Interviewer: How does a small protein grip a surface where aromatic rings sit beside acidic side chains? Rings favor being covered, while carboxylates are costly to take out of water. That is the problem at this site on a DUF2947 family protein from Gammaproteobacteria.

The target sequence is: MDYQTLQEYSQGWIFRHRELVLSEECLADIKPLSTRFANQYWRQNISAEATHASHFLGDDWPSHNGIWLEKGEWQAAWESDDMALPELLQAFSDWNDNTVVYFCYDINNVVQTTWRTFKQSWKNFLFYDDEPIMLAKKRMQVARFHSNGTYETGIR

The starting design, a minibinder of 90 residues, is: MSLDEAVERLSPEQRRALAQAERLVAVARRSPAGGNLRRIIREGIERGESKHEIAGAALLPFAPKGMVTMKDYRKQRKAVIQLIENYLSQ

The two are predicted to dock like this:
């Protein structure tokens, strides 16, 4: 797995926004994949053909109605002064703080972190809210976020 | 249809968000107001970039500089995406 630095990452500014200051420990744990490995990860884990969620076809697993089991709202929490990830989203899985998380914006933009760091930085991640999909290493639980301010969780 | 005509299809709130973004691009680039934001969008469409890529590029002159709140950024992003959708729907 190859990474680019957060400073080189074209979307990296979202982790440096003045309203959402992250510790050096959190920043060190936010690891954008290189474009090559983002492509590889996306094709292996999300879609071999589509480059973004807007292009999913019926054979792509995120299009299967049965995998999305629960729905919630994220926008009000995101806009509030409360920094915590919504409680239902914190509890949607059995992930622990060290679970490796992949936050997938599109075929070129995949960011690796841990569940602990994501819970502390989720608002930064959602500056780009155009249908990102969250996966975890060796886990089947998934989440997706919609630009209308809702999320869904499920099992792929 | 032109991009300017697609702007007319935005809601009043979205037109205000777009106008705010246009002003912020002009300030960030130290240039006269007018056209800079729409030119970025038009050029991205011509290059075949996705609406998501174009929206990111359109707000990039000012968003990293902390010139916009989280709420206003979100409104501006949605307005740019809707503008592109209106343009491409022809």

Designer: The binder meets the site with its fourth and fifth helices and the loop between them. The loop lies against the target's Trp13, His17 and Arg18, while the fifth helix faces Trp78, Phe127, Tyr128 and the acidic pair Asp129 and Asp130. All structures here are computed, and every outcome reflects a model's assessment of the interface rather than a measurement.

Interviewer: What does I81R do, in the binder's fifth helix?

Designer: Predicted affinity increases over the starting design. Ile81 only grazes the target's Asp130, whereas Arg81 forms salt bridges with both Asp129 and Asp130. A long, positively charged side chain plausibly suits these carboxylates better than a hydrocarbon does. Elsewhere, the binder's Ser50 gains a hydrogen bond to the target's Ser54, and the binder's His52 gains contact with the target's Glu131, while the binder's Lys71 leaves the target's Glu79. This design becomes the current lead.

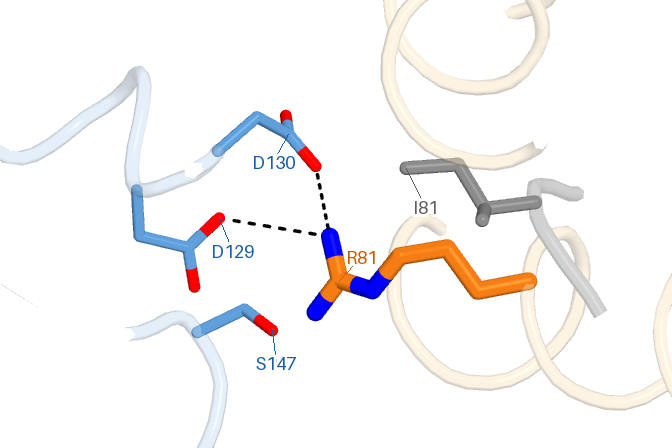
I81R is shown near the target's Asp129, Asp130 and Ser147, with the old side chain in gray, the new one in orange and target residues in blue. In every panel, a dashed line is a polar contact in that particular model; the text goes by what most predictions agree on, which may be fewer bonds.

Interviewer: And A63Q, in the connecting loop?

Designer: It decreases predicted affinity relative to the current lead. Ala63 rests against the target's Trp13, and so does Gln63. The binder's Glu53 and Tyr73 gain packing with the target's His55 and Tyr128, respectively, but the binder's Arg77 loses its salt bridge to Asp129. A small methyl group may suit the indole better than a longer polar side chain, though the contacts do not settle the cause. Ala63 stays.

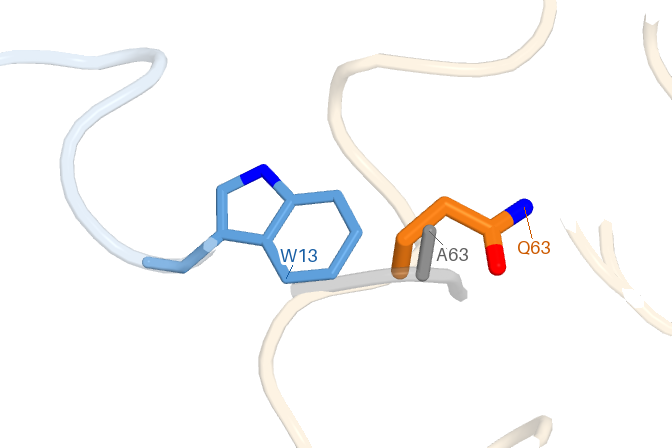
A63Q is shown beside the target's Trp13.

Interviewer: How does V68M fare, further along that loop?

Designer: Predicted affinity decreases. Val68 makes a backbone hydrogen bond to the target's His17, but Met68 has no lasting contact with the target. Since that bond uses the main chain, the effect is probably indirect: branched valine may hold the loop in a shape that flexible methionine does not. The binder's Leu60 now touches the target's Trp13 and Tyr128, and its Met70 touches His17, while Arg77 again loses Asp129. The added packing does not rescue the design, so valine is kept.

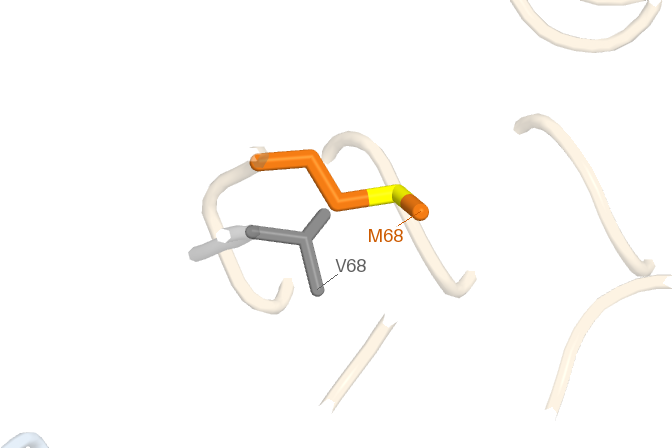
V68M is shown with no target residue near enough to be drawn.

Interviewer: What about E53R, a charge reversal in the fourth helix?

Designer: There is a large decrease in predicted affinity. In the current lead, the binder's Glu53 hydrogen bonds to the target's His55. With Arg53, the model cannot place the binder reliably, so there are no new contacts to interpret. Glutamate can accept a hydrogen bond from histidine, and the bulkier arginine side chain cannot fill that role, which may be part of the reason. Glu53 remains.

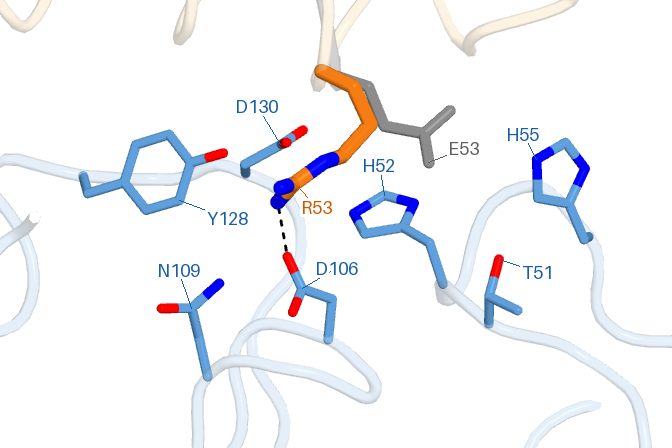
E53R is shown among target residues including His52, His55, Asp106 and Asp130.

Interviewer: What follows from R77Y, in the fifth helix?

Designer: Predicted affinity decreases sharply. The binder's Arg77 lies against the target's Tyr128 and forms salt bridges with Asp129 and Asp130, serving both the aromatic and acidic sides of the site. The Tyr77 design has no dependable binding arrangement. Tyrosine could in principle pack against a ring, but it brings no positive charge to the aspartates, a likely source of the loss. The current lead keeps arginine.

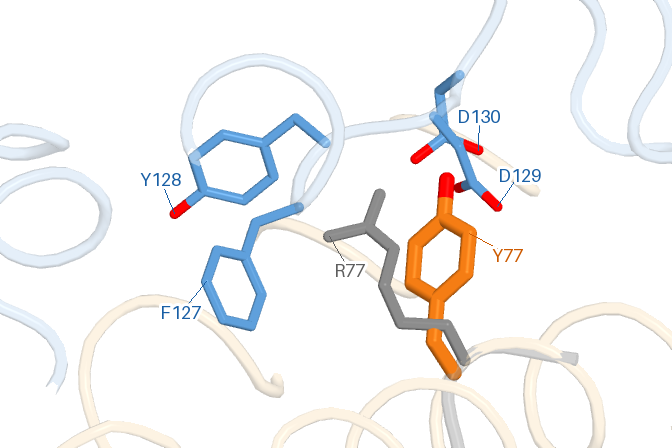
R77Y is overlaid on the earlier design's pose, near the target's Phe127, Tyr128, Asp129 and Asp130.

Interviewer: One helical turn back, what does Y73Q do?

Designer: It brings a steep decrease in predicted affinity. The binder's Tyr73 nestles against the target's Trp13 and Phe127, and with Gln73 the binder's position becomes uncertain. I infer that the two target rings favor a broad, flat partner that fits between them, which a flexible amide does not supply. Tyr73 is retained.

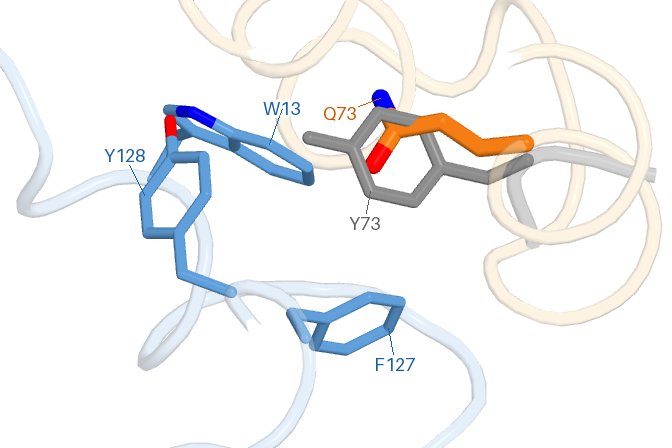
Y73Q is overlaid on the earlier design's pose, with the target's Trp13, Phe127 and Tyr128.

Interviewer: And K78Q, on the same helix?

Designer: Here predicted affinity increases. In the current lead, Lys78 only brushes the target's Gln75 and Ser147, and Gln78 does much the same, so the contacts do not explain the gain. A neutral side chain might ease repulsion from the binder's nearby Arg74, Arg77 and Arg81, but that is conjecture. The current lead now carries I81R/K78Q.

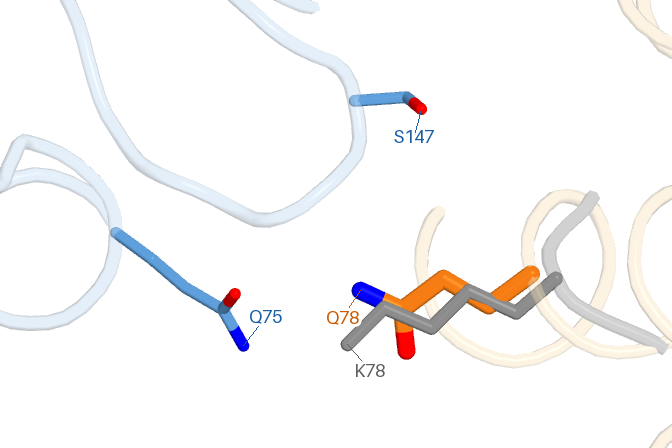
K78Q is shown near the target's Gln75 and Ser147.

Interviewer: Returning to the loop, how does P64V come out?

Designer: Predicted affinity decreases by a wide margin. The binder's Pro64 sits against the target's Trp13, while the Val64 design yields no trustworthy placement. Both residues are nonpolar and similar in size, but proline's ring restricts the backbone and packs well on aromatic faces. Either property could matter here. Proline stays.

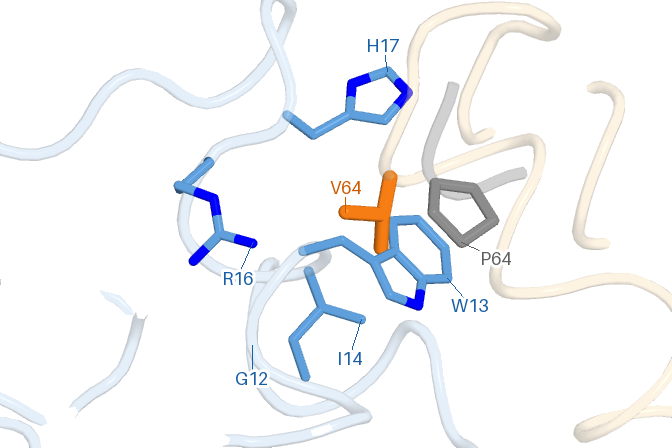
P64V is overlaid on the earlier design's pose, near target residues including Trp13, Ile14, Arg16 and His17.

Interviewer: What happens with Y73W?

Designer: The decrease in predicted affinity is large. Tyr73 packs with the target's Trp13 and Phe127, whereas Trp73 keeps Trp13 but trades Phe127 for Tyr128. The binder also loses the backbone hydrogen bond from Val68 to the target's His17 and the hydrogen bond from Arg74 to the target's Gln75, although its Glu53 gains packing on His55. The larger ring seems to sit differently and disturb its neighbors, so being aromatic is not enough. The substitution is dropped.

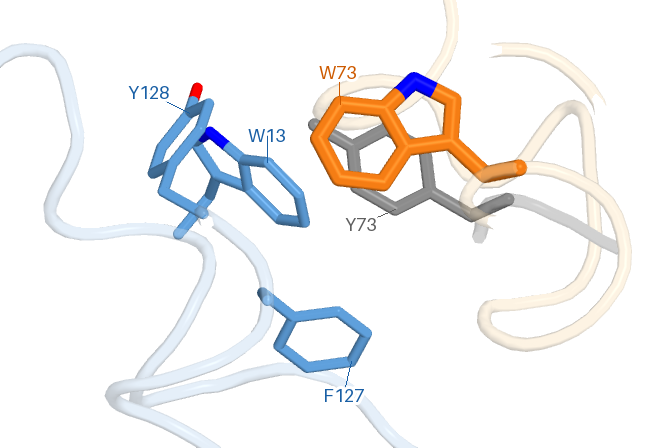
Y73W is shown with the target's Trp13, Phe127 and Tyr128.

Interviewer: And Y73R?

Designer: Predicted affinity again decreases heavily. The packing of Tyr73 against the target's Trp13 and Phe127 gives way to a complex the model cannot define with confidence. Arginine can stack on aromatic rings, but that ability does not appear to suffice here. Together with glutamine and tryptophan, it suggests a preference for a neutral ring of about tyrosine's size. The current lead is unchanged.

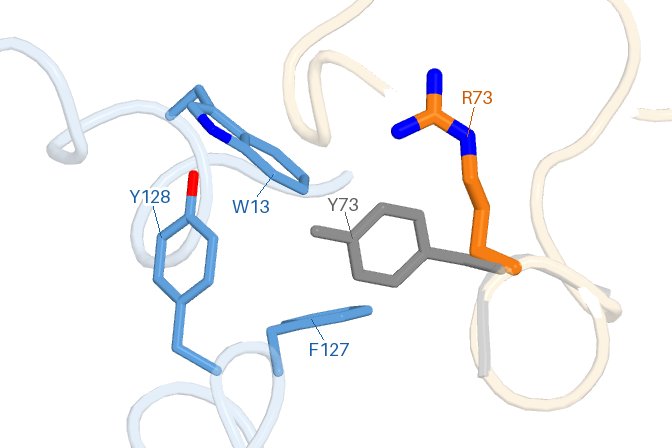
Y73R is overlaid on the earlier design's pose, beside the target's Trp13, Phe127 and Tyr128.

Interviewer: What is the effect of H52Q, in the binder's fourth helix?

Designer: A pronounced decrease in predicted affinity. The binder's His52 packs against the target's own His52, along with Asp130 and Glu131, and hydrogen bonds to Asp130. With Gln52, no reliable binding geometry emerges. Glutamine can donate a hydrogen bond too, so the flat, compact shape of the imidazole probably matters as well as its polarity. Histidine is kept.

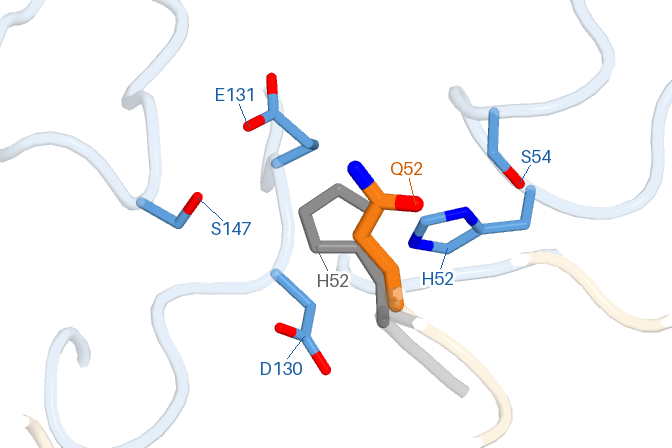
H52Q is shown near the target's His52, Ser54, Asp130, Glu131 and Ser147.

Interviewer: What about S50L, in the loop just before that helix?

Designer: This substitution increases predicted affinity. Ser50 hydrogen bonds to the target's Ser54, while Leu50 instead lies against the target's His52 and His55. Covering two rings may be worth more than a hydrogen bond that water can easily replace. The binder's His52 also gains a hydrogen bond to the target's Asp106, though its Glu53 comes close to that same negative charge. Arg77 loses its bridge to Asp129, so that loss need not lower predicted affinity overall. The current lead becomes I81R/K78Q/S50L.

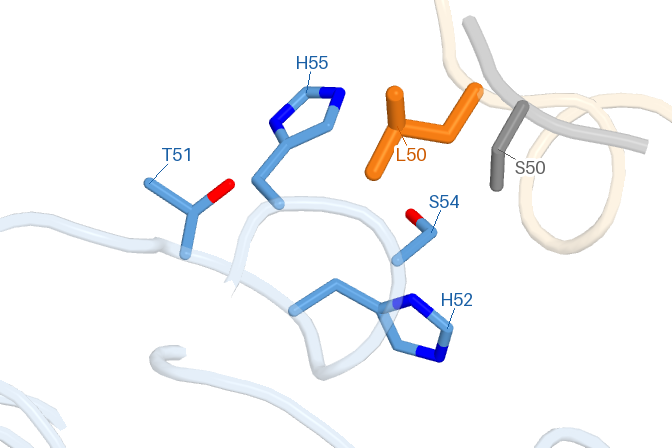
S50L is shown with the target's Thr51, His52, Ser54 and His55.

Interviewer: How does Y73Q behave in this new background?

Designer: As before, predicted affinity decreases greatly. Tyr73 still contacts the target's Trp13 and Phe127 in the current lead, and Gln73 again leaves the binding arrangement unresolved. The substitutions adopted since the earlier attempt apparently cannot make up for the missing ring, so tyrosine stays.

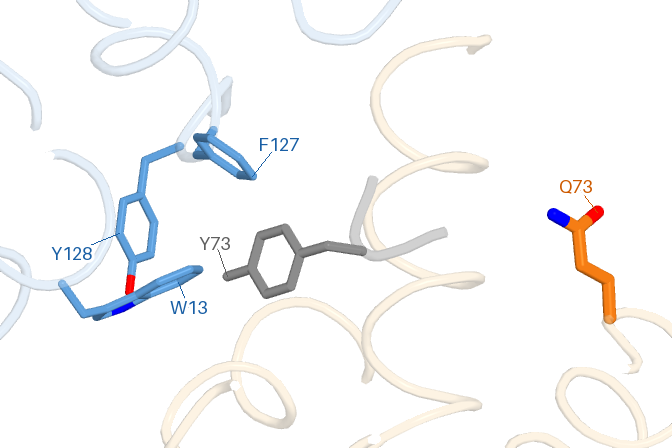
Y73Q is overlaid on the pose of the design containing Leu50, near the target's Trp13, Phe127 and Tyr128.

Interviewer: What does R81E do?

Designer: It decreases predicted affinity substantially. The binder's Arg81 forms salt bridges with the target's Asp129 and Asp130 and also packs against Asp130. The Glu81 design cannot be positioned with any certainty, and repulsion between carboxylates is the likely cause. That fits the earlier comparison with isoleucine, since this position appears to favor positive charge. Arg81 remains.

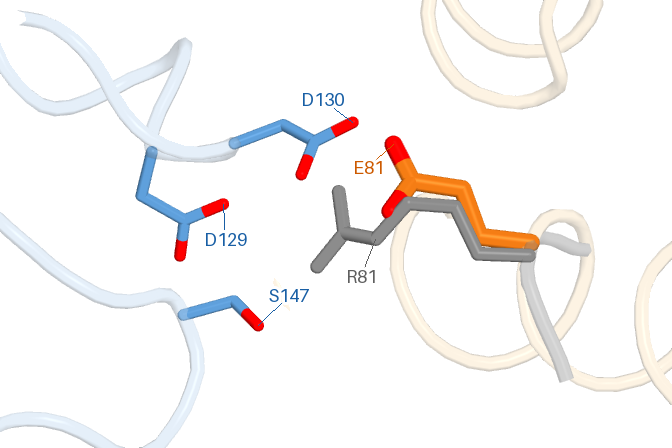
R81E is shown near the target's Asp129, Asp130 and Ser147.

Interviewer: And H52L on the binder?

Designer: Predicted affinity shows a major decrease. In the current lead, the binder's His52 packs on the target's His52 and Asp130 and hydrogen bonds to Asp106. With Leu52, the model finds no convincing way to seat the binder. Leucine offers bulk without hydrogen bonding, and glutamine offers hydrogen bonding without a ring, so the position seems to need histidine's combination. It is left as histidine.

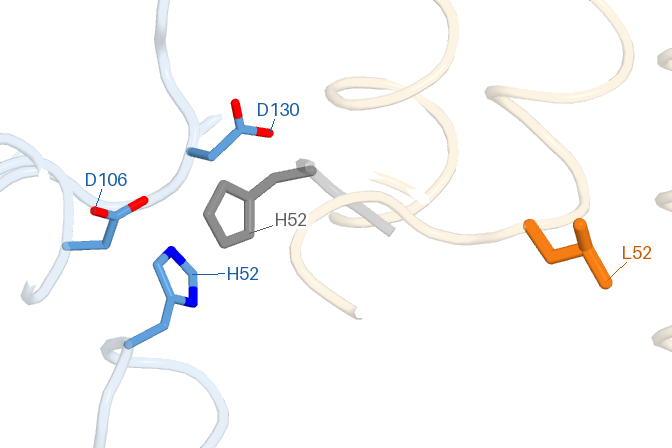
H52L is overlaid on the earlier design's pose, with the target's His52, Asp106 and Asp130.

Interviewer: How does K71H fare, early in the fifth helix?

Designer: Predicted affinity decreases markedly. In the current lead, the binder's Lys71 is back in contact with the target's Glu79, while the His71 design has no well-defined placement. Histidine is shorter and mostly uncharged, so it may suit an acidic neighbor less well. Still, lysine makes only a packing contact here, which does not explain so large an effect. Lys71 is retained.

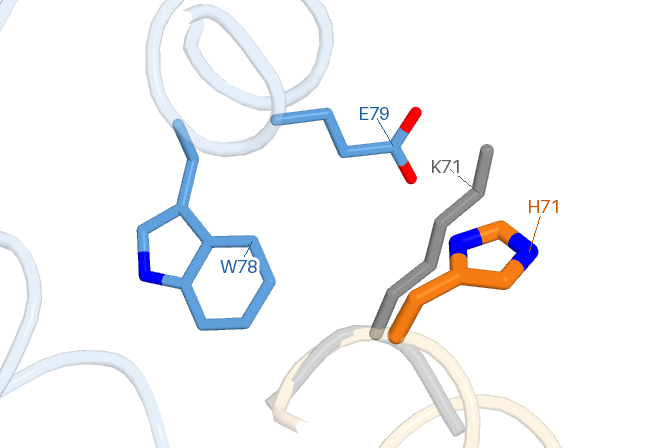
K71H is shown beside the target's Trp78 and Glu79.

Interviewer: Which design is best overall?

Designer: The one carrying S50L/K78Q/I81R. Its predicted affinity is far above that of the starting design, and its interface is modelled with confidence.

Its sequence is: MSLDEAVERLSPEQRRALAQAERLVAVARRSPAGGNLRRIIREGIERGELKHEIAGAALLPFAPKGMVTMKDYRKQRQAVRQLIENYLSQ

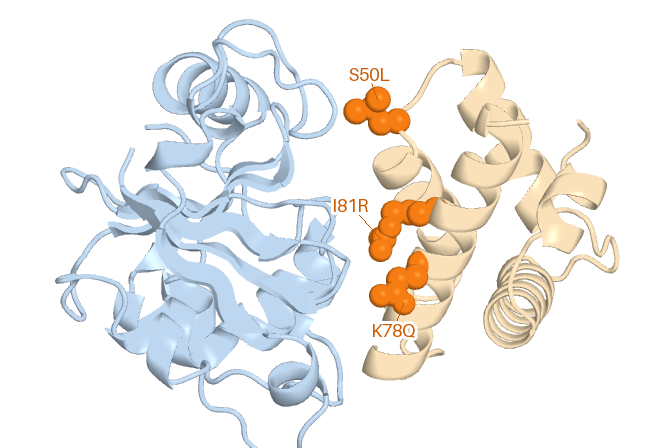
The whole final complex is shown with the target in pale blue, the binder in pale orange and the side chains that differ from the start as orange spheres.

Interviewer: What does this target want from a binder?

Designer: The predictions favor positive charge facing the target's Asp129 and Asp130, supplied by the binder's Arg77 and Arg81. The binder's Arg74 also bridges to Asp129, and its Met70 packs against the target's Leu20, Trp78 and Phe127, though neither is tested by substitution. Against Trp13 and Phe127, the preference is for tyrosine at binder position 73, with small Ala63 and rigid Pro64 also covering Trp13, and Val68 supporting the loop's backbone bond to His17.

Around the target's His52 and His55, the predictions favor a nonpolar leucine at binder position 50, a histidine at 52 that can both pack and hydrogen bond, and glutamate over arginine at 53. They also prefer lysine to histidine at 71 and glutamine to lysine at 78, for less clear reasons. They argue against an acid at 81, removing the charge at 77, a larger ring or a flexible polar chain at 73, and longer side chains at 63 or 68. Positive charge is favored where it meets the target's carboxylates, while the aromatic surfaces appear to call for a close match in shape.